# Side-chain changes in a nanobody designed against oxidation resistance protein 1

## The starting interface

The starting design is a nanobody (VHH) modelled against oxidation resistance protein 1 from Chlamydomonadales, or possibly one domain of it. All structures are computed, and every shift in binding reflects how a prediction rates the interface, with nothing measured. Residues are numbered sequentially along each chain, without an antibody numbering scheme.

Target sequence: MRFVGEPSVILNDLQMRALASAVPPLERMKDWVLSYSTAKHGISLQTLYRRAVGGMPTILLVRDFGGFVFGCFTPDSWRVAPRYYGSGETFVFQLEPHRVAYPWRSMSKTKNDLFQYGTPECLAVGGVGHFAIWLDAELLSGSSGICGTFGSPCLANGEEFRVQHLEVWQTTQ

Starting nanobody: DVQLVESGGGLVQPGGSLRLSCAASESISSIPAMAWYRQGPGEQRELVAVITKRGKTSYADSVKGRFTISRDNAKNMVYLLMSNLRPEDTAVYYCNRLGLEPWGQGTQVTVSS

Predicted complex (target, then binder):
């Protein structure tokens, strides 16, 4: 798996290798390009939607001010929608301080197939108990908690976190 | 679990107004977003309005300019003020933590002459 054209400002080599091992084999063989970066394109969820429109699959990466690195792999593009969307190939992960992937808990006793959600004011991943990742419209702060969609813990340095850097990566074709 | 109880629905004429209320069993001040959804006959539940804990709001295009979402953190209440109602607004309305389980029973709004 190669991030091409420019380096990530979030991932180091160890984190990149850990992420690559979690990505599906066919998607791992592809080149990935940066669609959106808060470091380059401004701090705006609306800019994220515009730059990432139609691009899929995606990798969304967050580094918080506590030094935690986490994110998600999504088979669908990011968009505003009236309800949760996406598919069971969606997963969340942490890359710092631990390197752990949390796939969909497809064998859950309760309905938990709540993957991606986008409004003009926020973006969310996971929807049972708590969001695995929730981000505000300015991409300055977010929330993470125990999420029944993925069986994931809080992925960030705390349930409320401040975004240092955010990136969205997509395949080229 | 946060329990959410919707109320204030009813029968109203086109052009009329209603205020929906949502009572939460626990504090909503730290919940990152609250929303109203609606489900019309034979339809899927769809997002109508969002309010974040910082007070930013957004609306579905079909209700923009006619509906106003608000929250009162001290009372653990979320409201939907609906004005200039149309027959197409007929639905069961749900208050929710932006799509998280569980859902309440909802409150019926019927717009008919």
């Amino acid at each position: 798996m190669r991030f091409v054209g420019e380096p990530s400002v979030i991932l180091n080599d160890l984190q990149m290798r850990a992420l690559a091992s979690a990505v599906p084999p066919l998607e791992r063989m592809k080149d990935w390009v940066l669609s959106y970066s808060t470091a380059k394109h401004g701090i705006s969820l609306q800019t994220l939607y515009r730059r990432a429109v139609g691009g899929m699959p995606t990798i969304l990466l967050v580094r918080d001010f506590g030094g935690f690195v986490f994110g998600c792999f999504t088979p669908d593009s990011w968009r505003v929608a009236p309800r949760y969307y996406g598919s069971g190939e969606t997963f969340v992960f942490q890359l710092e301080p631990h390197r752990v992937a949390y796939p969909w808990r497809s064998m859950s006793k309760t309905k938990n197939d709540l993957f991606q959600y986008g409004t003009p004011e926020c973006l969310a991943v996971g929807g049972v108990g708590h969001f695995a990742i929730w981000l505000d419209a300015e991409l300055l702060s977010g929330s993470s908690g125990i999420c029944g969609t993925f069986g994931s813990p809080c992925l960030a340095n705390g349930e409320e976190f401040r975004v240092q850097h955010l990136e969205v990566w997509q395949t080229t074709q | 679990d946060v329990q959410l109880v919707e109320s204030g629905g009813g029968l109203v004429q086109p052009g009329g107004s209603l205020r929906l209320s949502c009572a939460a069993s626990e504090s909503i001040s730290s919940i990152p977003a609250m929303a109203w959804y609606r489900q019309g006959p034979g339809e899927q539940r769809e997002l109508v309005a969002v309010i974040t804990k910082r007070g930013k709001t957004s609306y579905a295009d079909s209700v923009k300019g006619r509906f106003t979402i608000s929250r009162d953190n001290a009372k653990n209440m979320v409201y939907l003020l609906m004005s200039n109602l149309r027959p197409e607004d007929t639905a069961v309305y749900y208050c929710n933590r932006l799509g998280l389980e569980p859902w309440g029973q909802g409150t019926q709004v019927t717009v008919s002459s």

The binder uses its framework and all three CDR loops. Framework Tyr37 packs against and hydrogen-bonds to target Tyr117, while Gln44, Arg45 and Leu47 lie along the target loop at Pro82 and Arg83. CDR1 Pro32 rests on target Phe131 and Trp134. In CDR3, Leu98 meets target Tyr117 and Phe131, and Leu100 meets Gly127, His130 and Phe131. CDR2 faces a more acidic surface: Lys53 pairs with target Glu160, Arg54 pairs with Asp136, and Lys56 lies against Glu121.

## The Phe131 loop and the acidic surface

If p.Ser30His and p.Leu100Ile are made, binding is likely to be much poorer than in the starting design. CDR1 Ser30 only grazes target Glu160, whereas Leu100 fits against the loop bearing His130 and Phe131. The variant has no reliable placement on the target. Isoleucine branches closer to the backbone and may fit that loop badly, but the histidine could also be responsible.

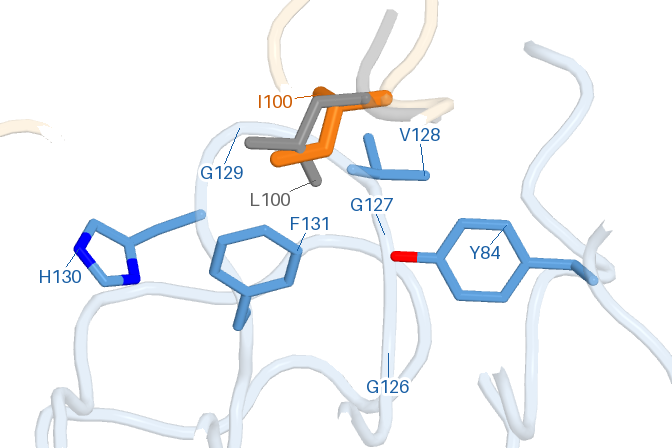
The p.Leu100Ile change near target Gly127, His130 and Phe131, with the old side chain gray, the new one orange and target residues blue. Only one of the repeated predictions is pictured each time, with dashes for its possible hydrogen bonds; the description keeps to bonds found in a majority of the models.

The p.Val50Leu, p.Lys53Arg and p.Lys56Arg variant is predicted to outperform the running best, and all three CDR2 changes are carried forward. Leu50 keeps valine's contact with target Thr119 and also reaches Glu121. Arg53 exchanges the salt bridge to Glu160 for packing and a hydrogen bond to the Gly142 backbone. Arg56 adds packing on Ala137 and salt bridges to Glu121 and Glu138, as suits a broad, charged group between carboxylates. Elsewhere, binder Arg97 gains a hydrogen bond to the target Gly129 backbone. This design alone cannot apportion the gain.

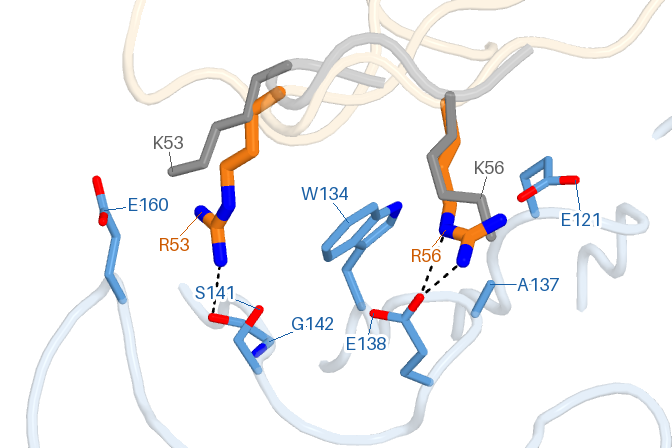
The p.Lys56Arg and p.Lys53Arg changes among target Glu121, Glu138, Gly142 and Glu160.

For p.Ile31Trp, the prediction is tighter binding than the running best. CDR1 Ile31 has no lasting contact with the target, but tryptophan packs against His130 and Phe131. Its large ring probably covers aromatic surface that isoleucine leaves unused, outweighing the loss of the hydrogen bond from binder Arg97. Trp31 is retained.

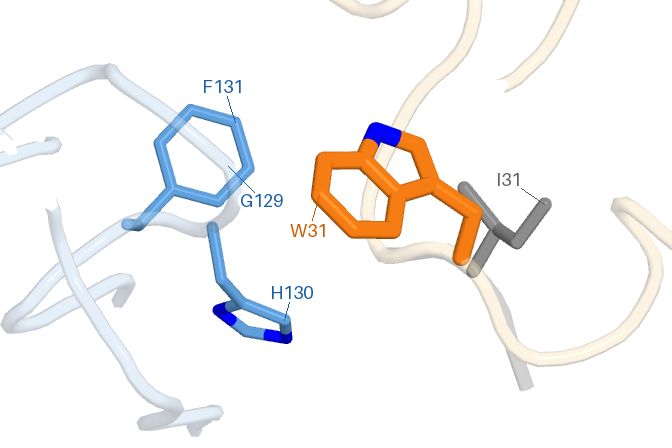
The p.Ile31Trp change beside target Gly129, His130 and Phe131.

## Around Trp134 and the neighbouring loops

The p.Pro32Tyr, p.Arg54His and p.Thr57Arg variant's predicted affinity sinks far below the running best. Pro32 sits against target Phe131 and Trp134, Arg54 now pairs with both Asp136 and Glu138, and Thr57 just brushes Glu121. The model cannot dock the variant convincingly. Tyrosine may crowd the aromatic rings, and the shorter, mostly neutral histidine is a poor substitute in a salt bridge, though no change is isolated.

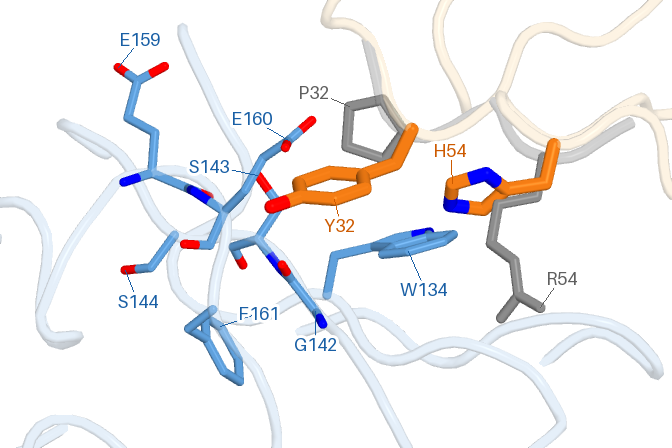
The p.Pro32Tyr and p.Arg54His changes, laid onto the earlier design's pose, with target Trp134, Ser143 and Glu160.

Comparing p.Arg56Asn plus p.Leu100Arg with the running best gives a large predicted advantage to the running best. No trustworthy complex emerges. Asparagine lacks the charge and reach with which Arg56 engages target Glu121 and Glu138, while Arg100 brings a charge to where leucine packs on His130 and Phe131. Either could account for the loss.

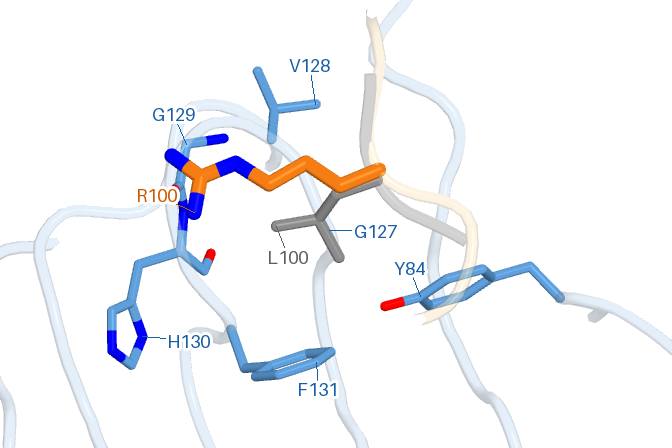
The p.Leu100Arg change, laid onto the earlier design's pose, near target Gly127, His130 and Phe131.

If p.Pro32Gly and p.Thr52Asn are made, binding is likely to be far poorer. Both original residues pack on target Trp134, and the variant's position is left uncertain. Glycine removes proline's ring and frees the backbone, and asparagine replaces threonine's methyl-bearing side chain with an amide. Together they plausibly weaken the binder's hold on the tryptophan.

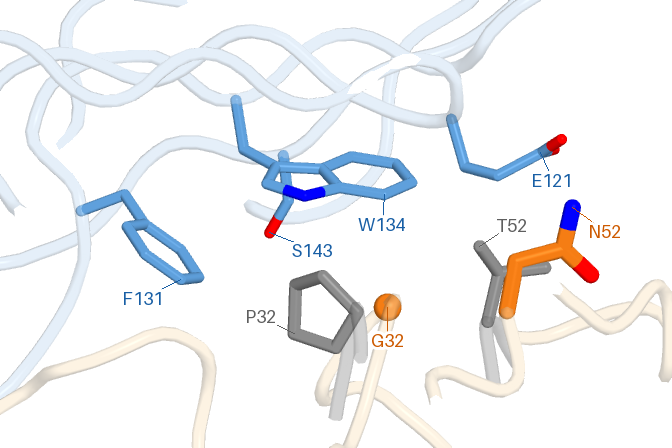
The p.Pro32Gly and p.Thr52Asn changes around target Phe131 and Trp134.

The p.Arg53Lys variant's modelled binding underperforms the running best. In the running best, Arg53 packs on target Glu160, now also forms a salt bridge with it, and hydrogen-bonds to the Gly142 backbone. Lysine keeps only the salt bridge. Since the charge is unchanged, this reversal suggests that the site rewards the wider contact of a broad, flat group.

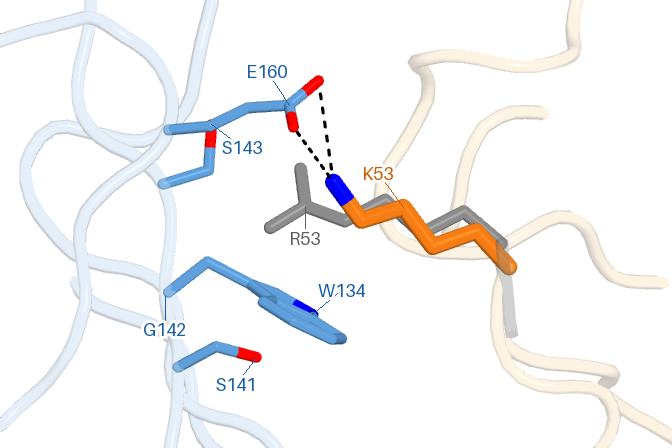
The p.Arg53Lys change near target Gly142 and Glu160.

For p.Trp31Phe with p.Gly99Pro, the expectation is much looser binding than the running best. Trp31 covers target His130 and Phe131, while CDR3 Gly99 lightly touches Tyr84 and Leu114. The variant yields no dependable arrangement. Phenylalanine offers a smaller ring, and proline may distort the backbone between binder Leu98 and Leu100, but their effects cannot be separated.

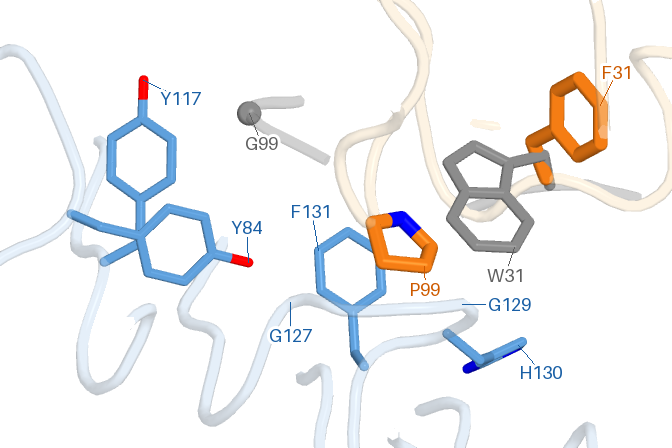
The p.Gly99Pro and p.Trp31Phe changes, laid onto the earlier design's pose, with target Tyr84, His130 and Phe131.

With p.Pro32Ile, p.Thr52Pro and p.Arg53Val, affinity probably falls well below the running best. Two residues that pack on target Trp134 are replaced, and valine is probably too short to reproduce arginine's contacts with Gly142 and Glu160. Proline may also bend CDR2. With no credible bound structure, these explanations remain conjectural.

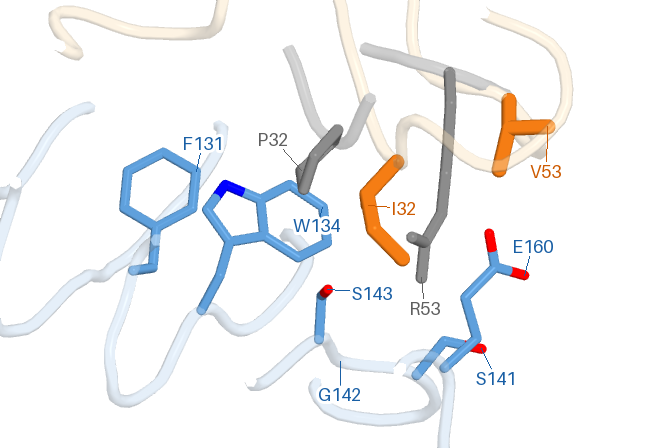
The p.Pro32Ile and p.Arg53Val changes among target Phe131, Trp134, Gly142 and Glu160.

## CDR3 and the flank of CDR2

Between p.Gly99Leu and the running best, the predicted advantage goes to the running best. Where glycine hardly meets the target, leucine packs on Arg83, Tyr84 and Tyr117, and binder Pro32 gains contact with Ser143. However, binder Tyr37 loses its packing on target Tyr117, and Arg56 its packing on Glu121. The added bulk appears to disturb established contacts, at a net cost.

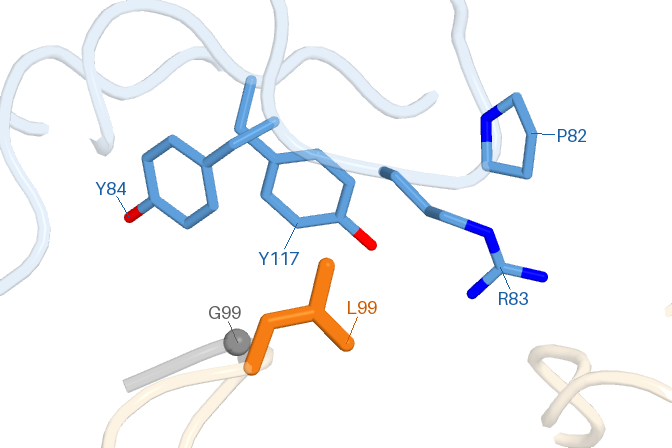
The p.Gly99Leu change beside target Arg83, Tyr84 and Tyr117.

If p.Thr57Ser is made, binding is likely to be comparable. Both side chains only skim target Glu121, so removing a methyl group at this edge of CDR2 seems to matter little. The running best keeps Thr57.

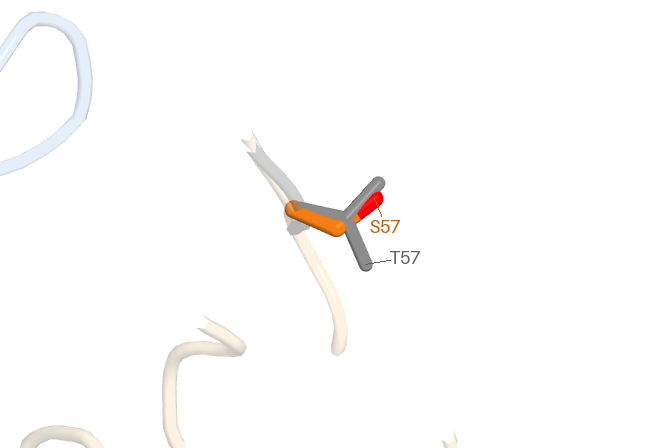
The p.Thr57Ser change, with no target residue close enough to be drawn.

The p.Pro32Ile and p.Arg56Thr variant is expected to underperform the running best by a wide margin. The model finds no settled way to place it. Isoleucine alters the shape presented to target Phe131 and Trp134, and threonine cannot make arginine's salt bridges to Glu121 and Glu138. Because two regions change at once, the role of Arg56 stays unresolved.

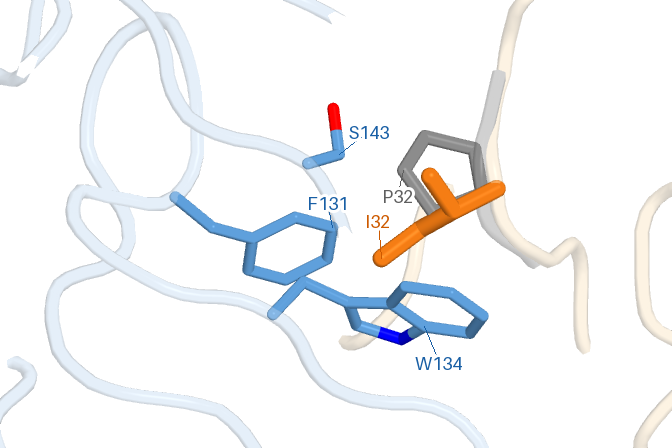
The p.Pro32Ile change, laid onto the earlier design's pose, near target Phe131, Trp134 and Ser143.

For p.Leu98Trp, binding is probably far looser than the running best. CDR3 Leu98 packs against target Tyr117 and Phe131, and replacing it is enough to leave the complex poorly defined. Tryptophan is likely too large for a space that leucine already fills, in contrast to position 31, where it takes up unused surface.

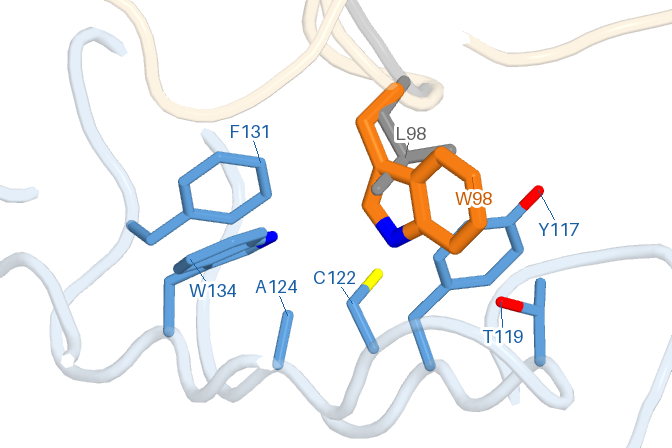
The p.Leu98Trp change among target Tyr117, Cys122, Phe131 and Trp134.

The p.Arg54His and p.Arg97Thr variant's computed affinity drops far below the running best. Arg54 pairs with target Asp136 and Glu138, whereas CDR3 Arg97 has only glancing contact with Gly129 and Phe131. No reliable docking results. Both designs containing His54 fare badly, which points to the salt bridges, although neither tests that change alone.

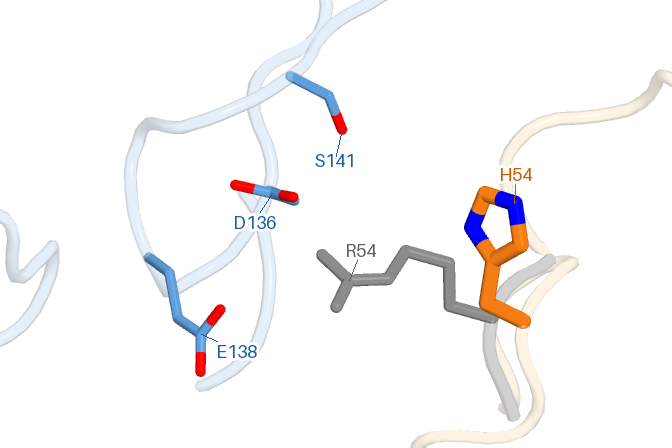
The p.Arg54His change, laid onto the earlier design's pose, near target Asp136, Glu138 and Ser141.

## The aromatic patch and the adjoining strand

Set against p.Pro32Ala, the running best holds a large predicted advantage. This single change leaves the binder without a convincing placement. Alanine is small and nonpolar, so crowding is an unlikely cause. The site more probably depends on proline's ring against target Phe131 and Trp134, its restraint of CDR1, or both.

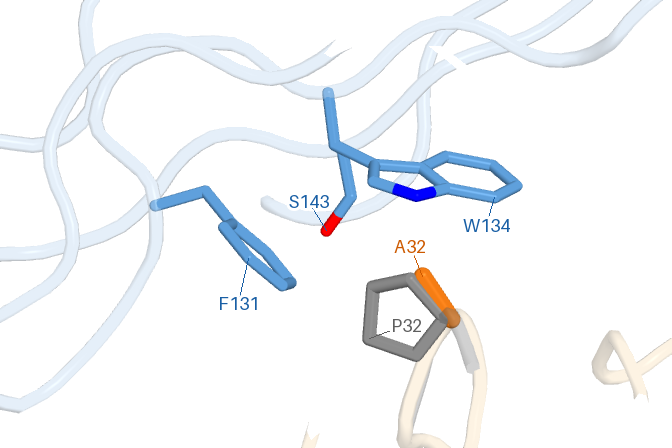
The p.Pro32Ala change, laid onto the earlier design's pose, beside target Phe131 and Trp134.

If p.Arg53Trp and p.Leu100Met are made, binding is likely to be better, and this design becomes the running best. Trp53 gives up arginine's salt bridge and hydrogen bond but packs across target Trp134, Gly142, Ser143 and Glu160. This fits the earlier preference for arginine over lysine: broad coverage seems to count for more than charge. The flexible Met100 keeps leucine's contacts with Gly127, His130 and Phe131. Contacts change more at position 53, but either substitution may contribute to the gain.

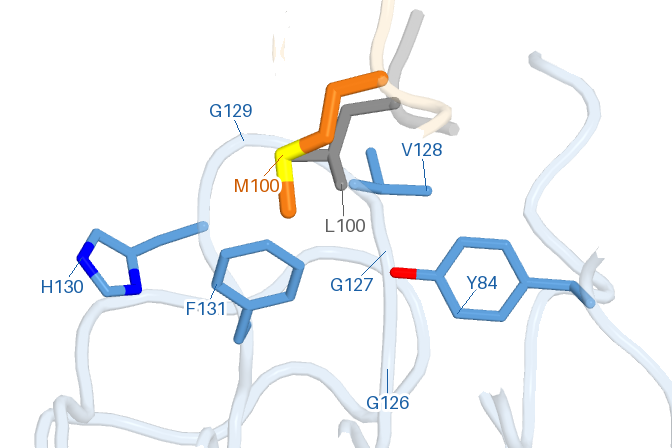
The p.Leu100Met change near target Gly127, His130 and Phe131.

The p.Ser30Asn and p.Leu98Ile variant's predicted binding falls far short of the running best. Neither residue at position 30 holds a contact with the target. Ile98 still packs on Tyr117 but loses Phe131. Binder Leu47 also loses its backbone hydrogen bond to target Pro82, although Pro32 picks up Ser143. The contacts suggest that the branching of residue 98 matters, without excluding an indirect effect of Asn30.

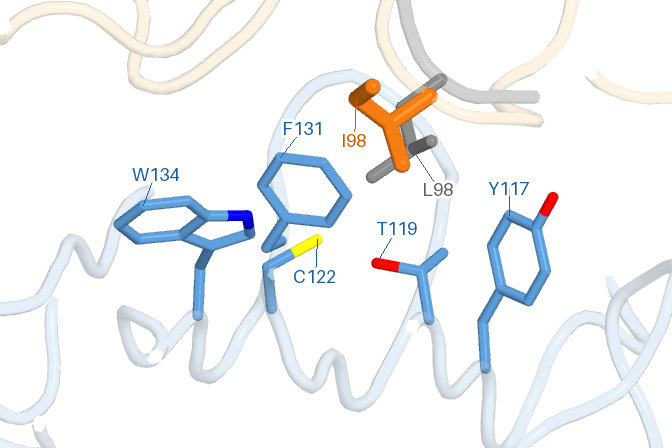
The p.Leu98Ile change among target Tyr117, Phe131 and Trp134.

For p.Pro32Ile alone, the prediction is much looser binding than the running best. The binder sits differently on the target. Ile32 keeps Trp134, leaves Phe131, and instead packs on Gly142 and Glu160, with a backbone hydrogen bond to the latter. These new contacts apparently fail to compensate for the arrangement that proline supports.

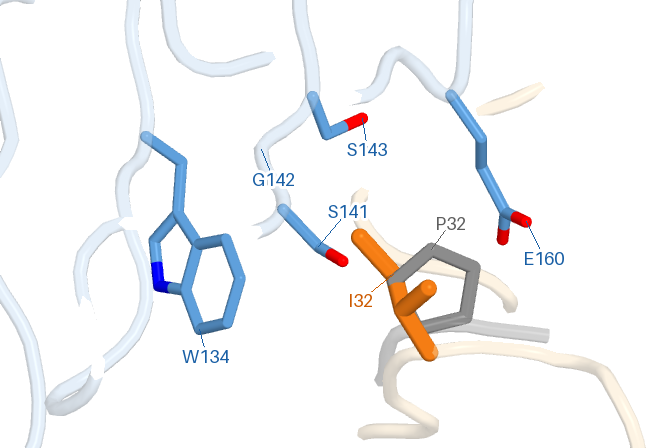
The p.Pro32Ile change, with the old binder laid onto the new pose, near target Trp134, Gly142 and Glu160.

## The interface as a whole

The best design overall carries p.Ile31Trp, p.Val50Leu, p.Lys53Trp, p.Lys56Arg and p.Leu100Met. It is predicted to bind far better than the starting design, through a confidently modelled interface.

Final nanobody: DVQLVESGGGLVQPGGSLRLSCAASESISSWPAMAWYRQGPGEQRELVALITWRGRTSYADSVKGRFTISRDNAKNMVYLLMSNLRPEDTAVYYCNRLGMEPWGQGTQVTVSS

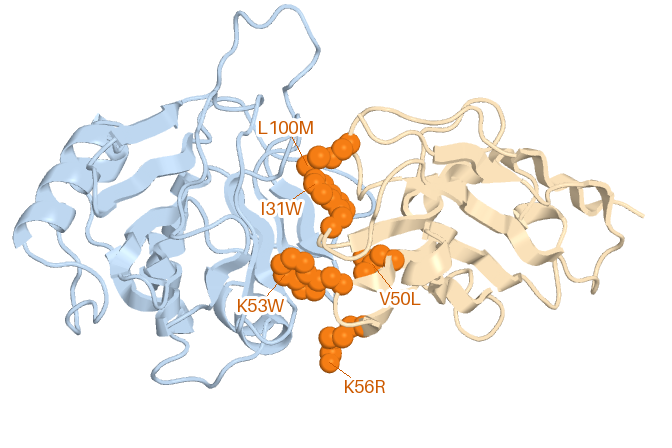
The whole final complex, with the target pale blue, the binder pale orange and side chains that differ from the start shown as orange spheres.

The predictions favor close packing on the target's aromatic residues Tyr117, His130, Phe131 and Trp134. The binder supplies this through a large ring at 31, proline at 32, leucine at 98 and a nonpolar chain such as methionine or leucine at 100, with Thr52 against Trp134. At 53 they favor a broad side chain lying over the target strand at Gly142 and Ser143, even without a charge.

On the acidic surface, the favored design holds long, positive side chains, Arg54 for target Asp136 and Arg56 for Glu121 and Glu138, with Leu50 on Thr119 nearby. These preferences rest on combined changes and are less certain. Binder Tyr37, Gln44, Arg45, Leu47 and Ser58 also contact the target but are never varied, while position 57 tolerates serine.

The predictions argue most strongly against replacing Pro32 or reshaping Leu98. They also disfavor bulk in place of Gly99 and, more tentatively, short or neutral residues at 54 and 56. A larger side chain appears to help where it reaches uncovered target surface, and to hurt where it displaces an existing fit.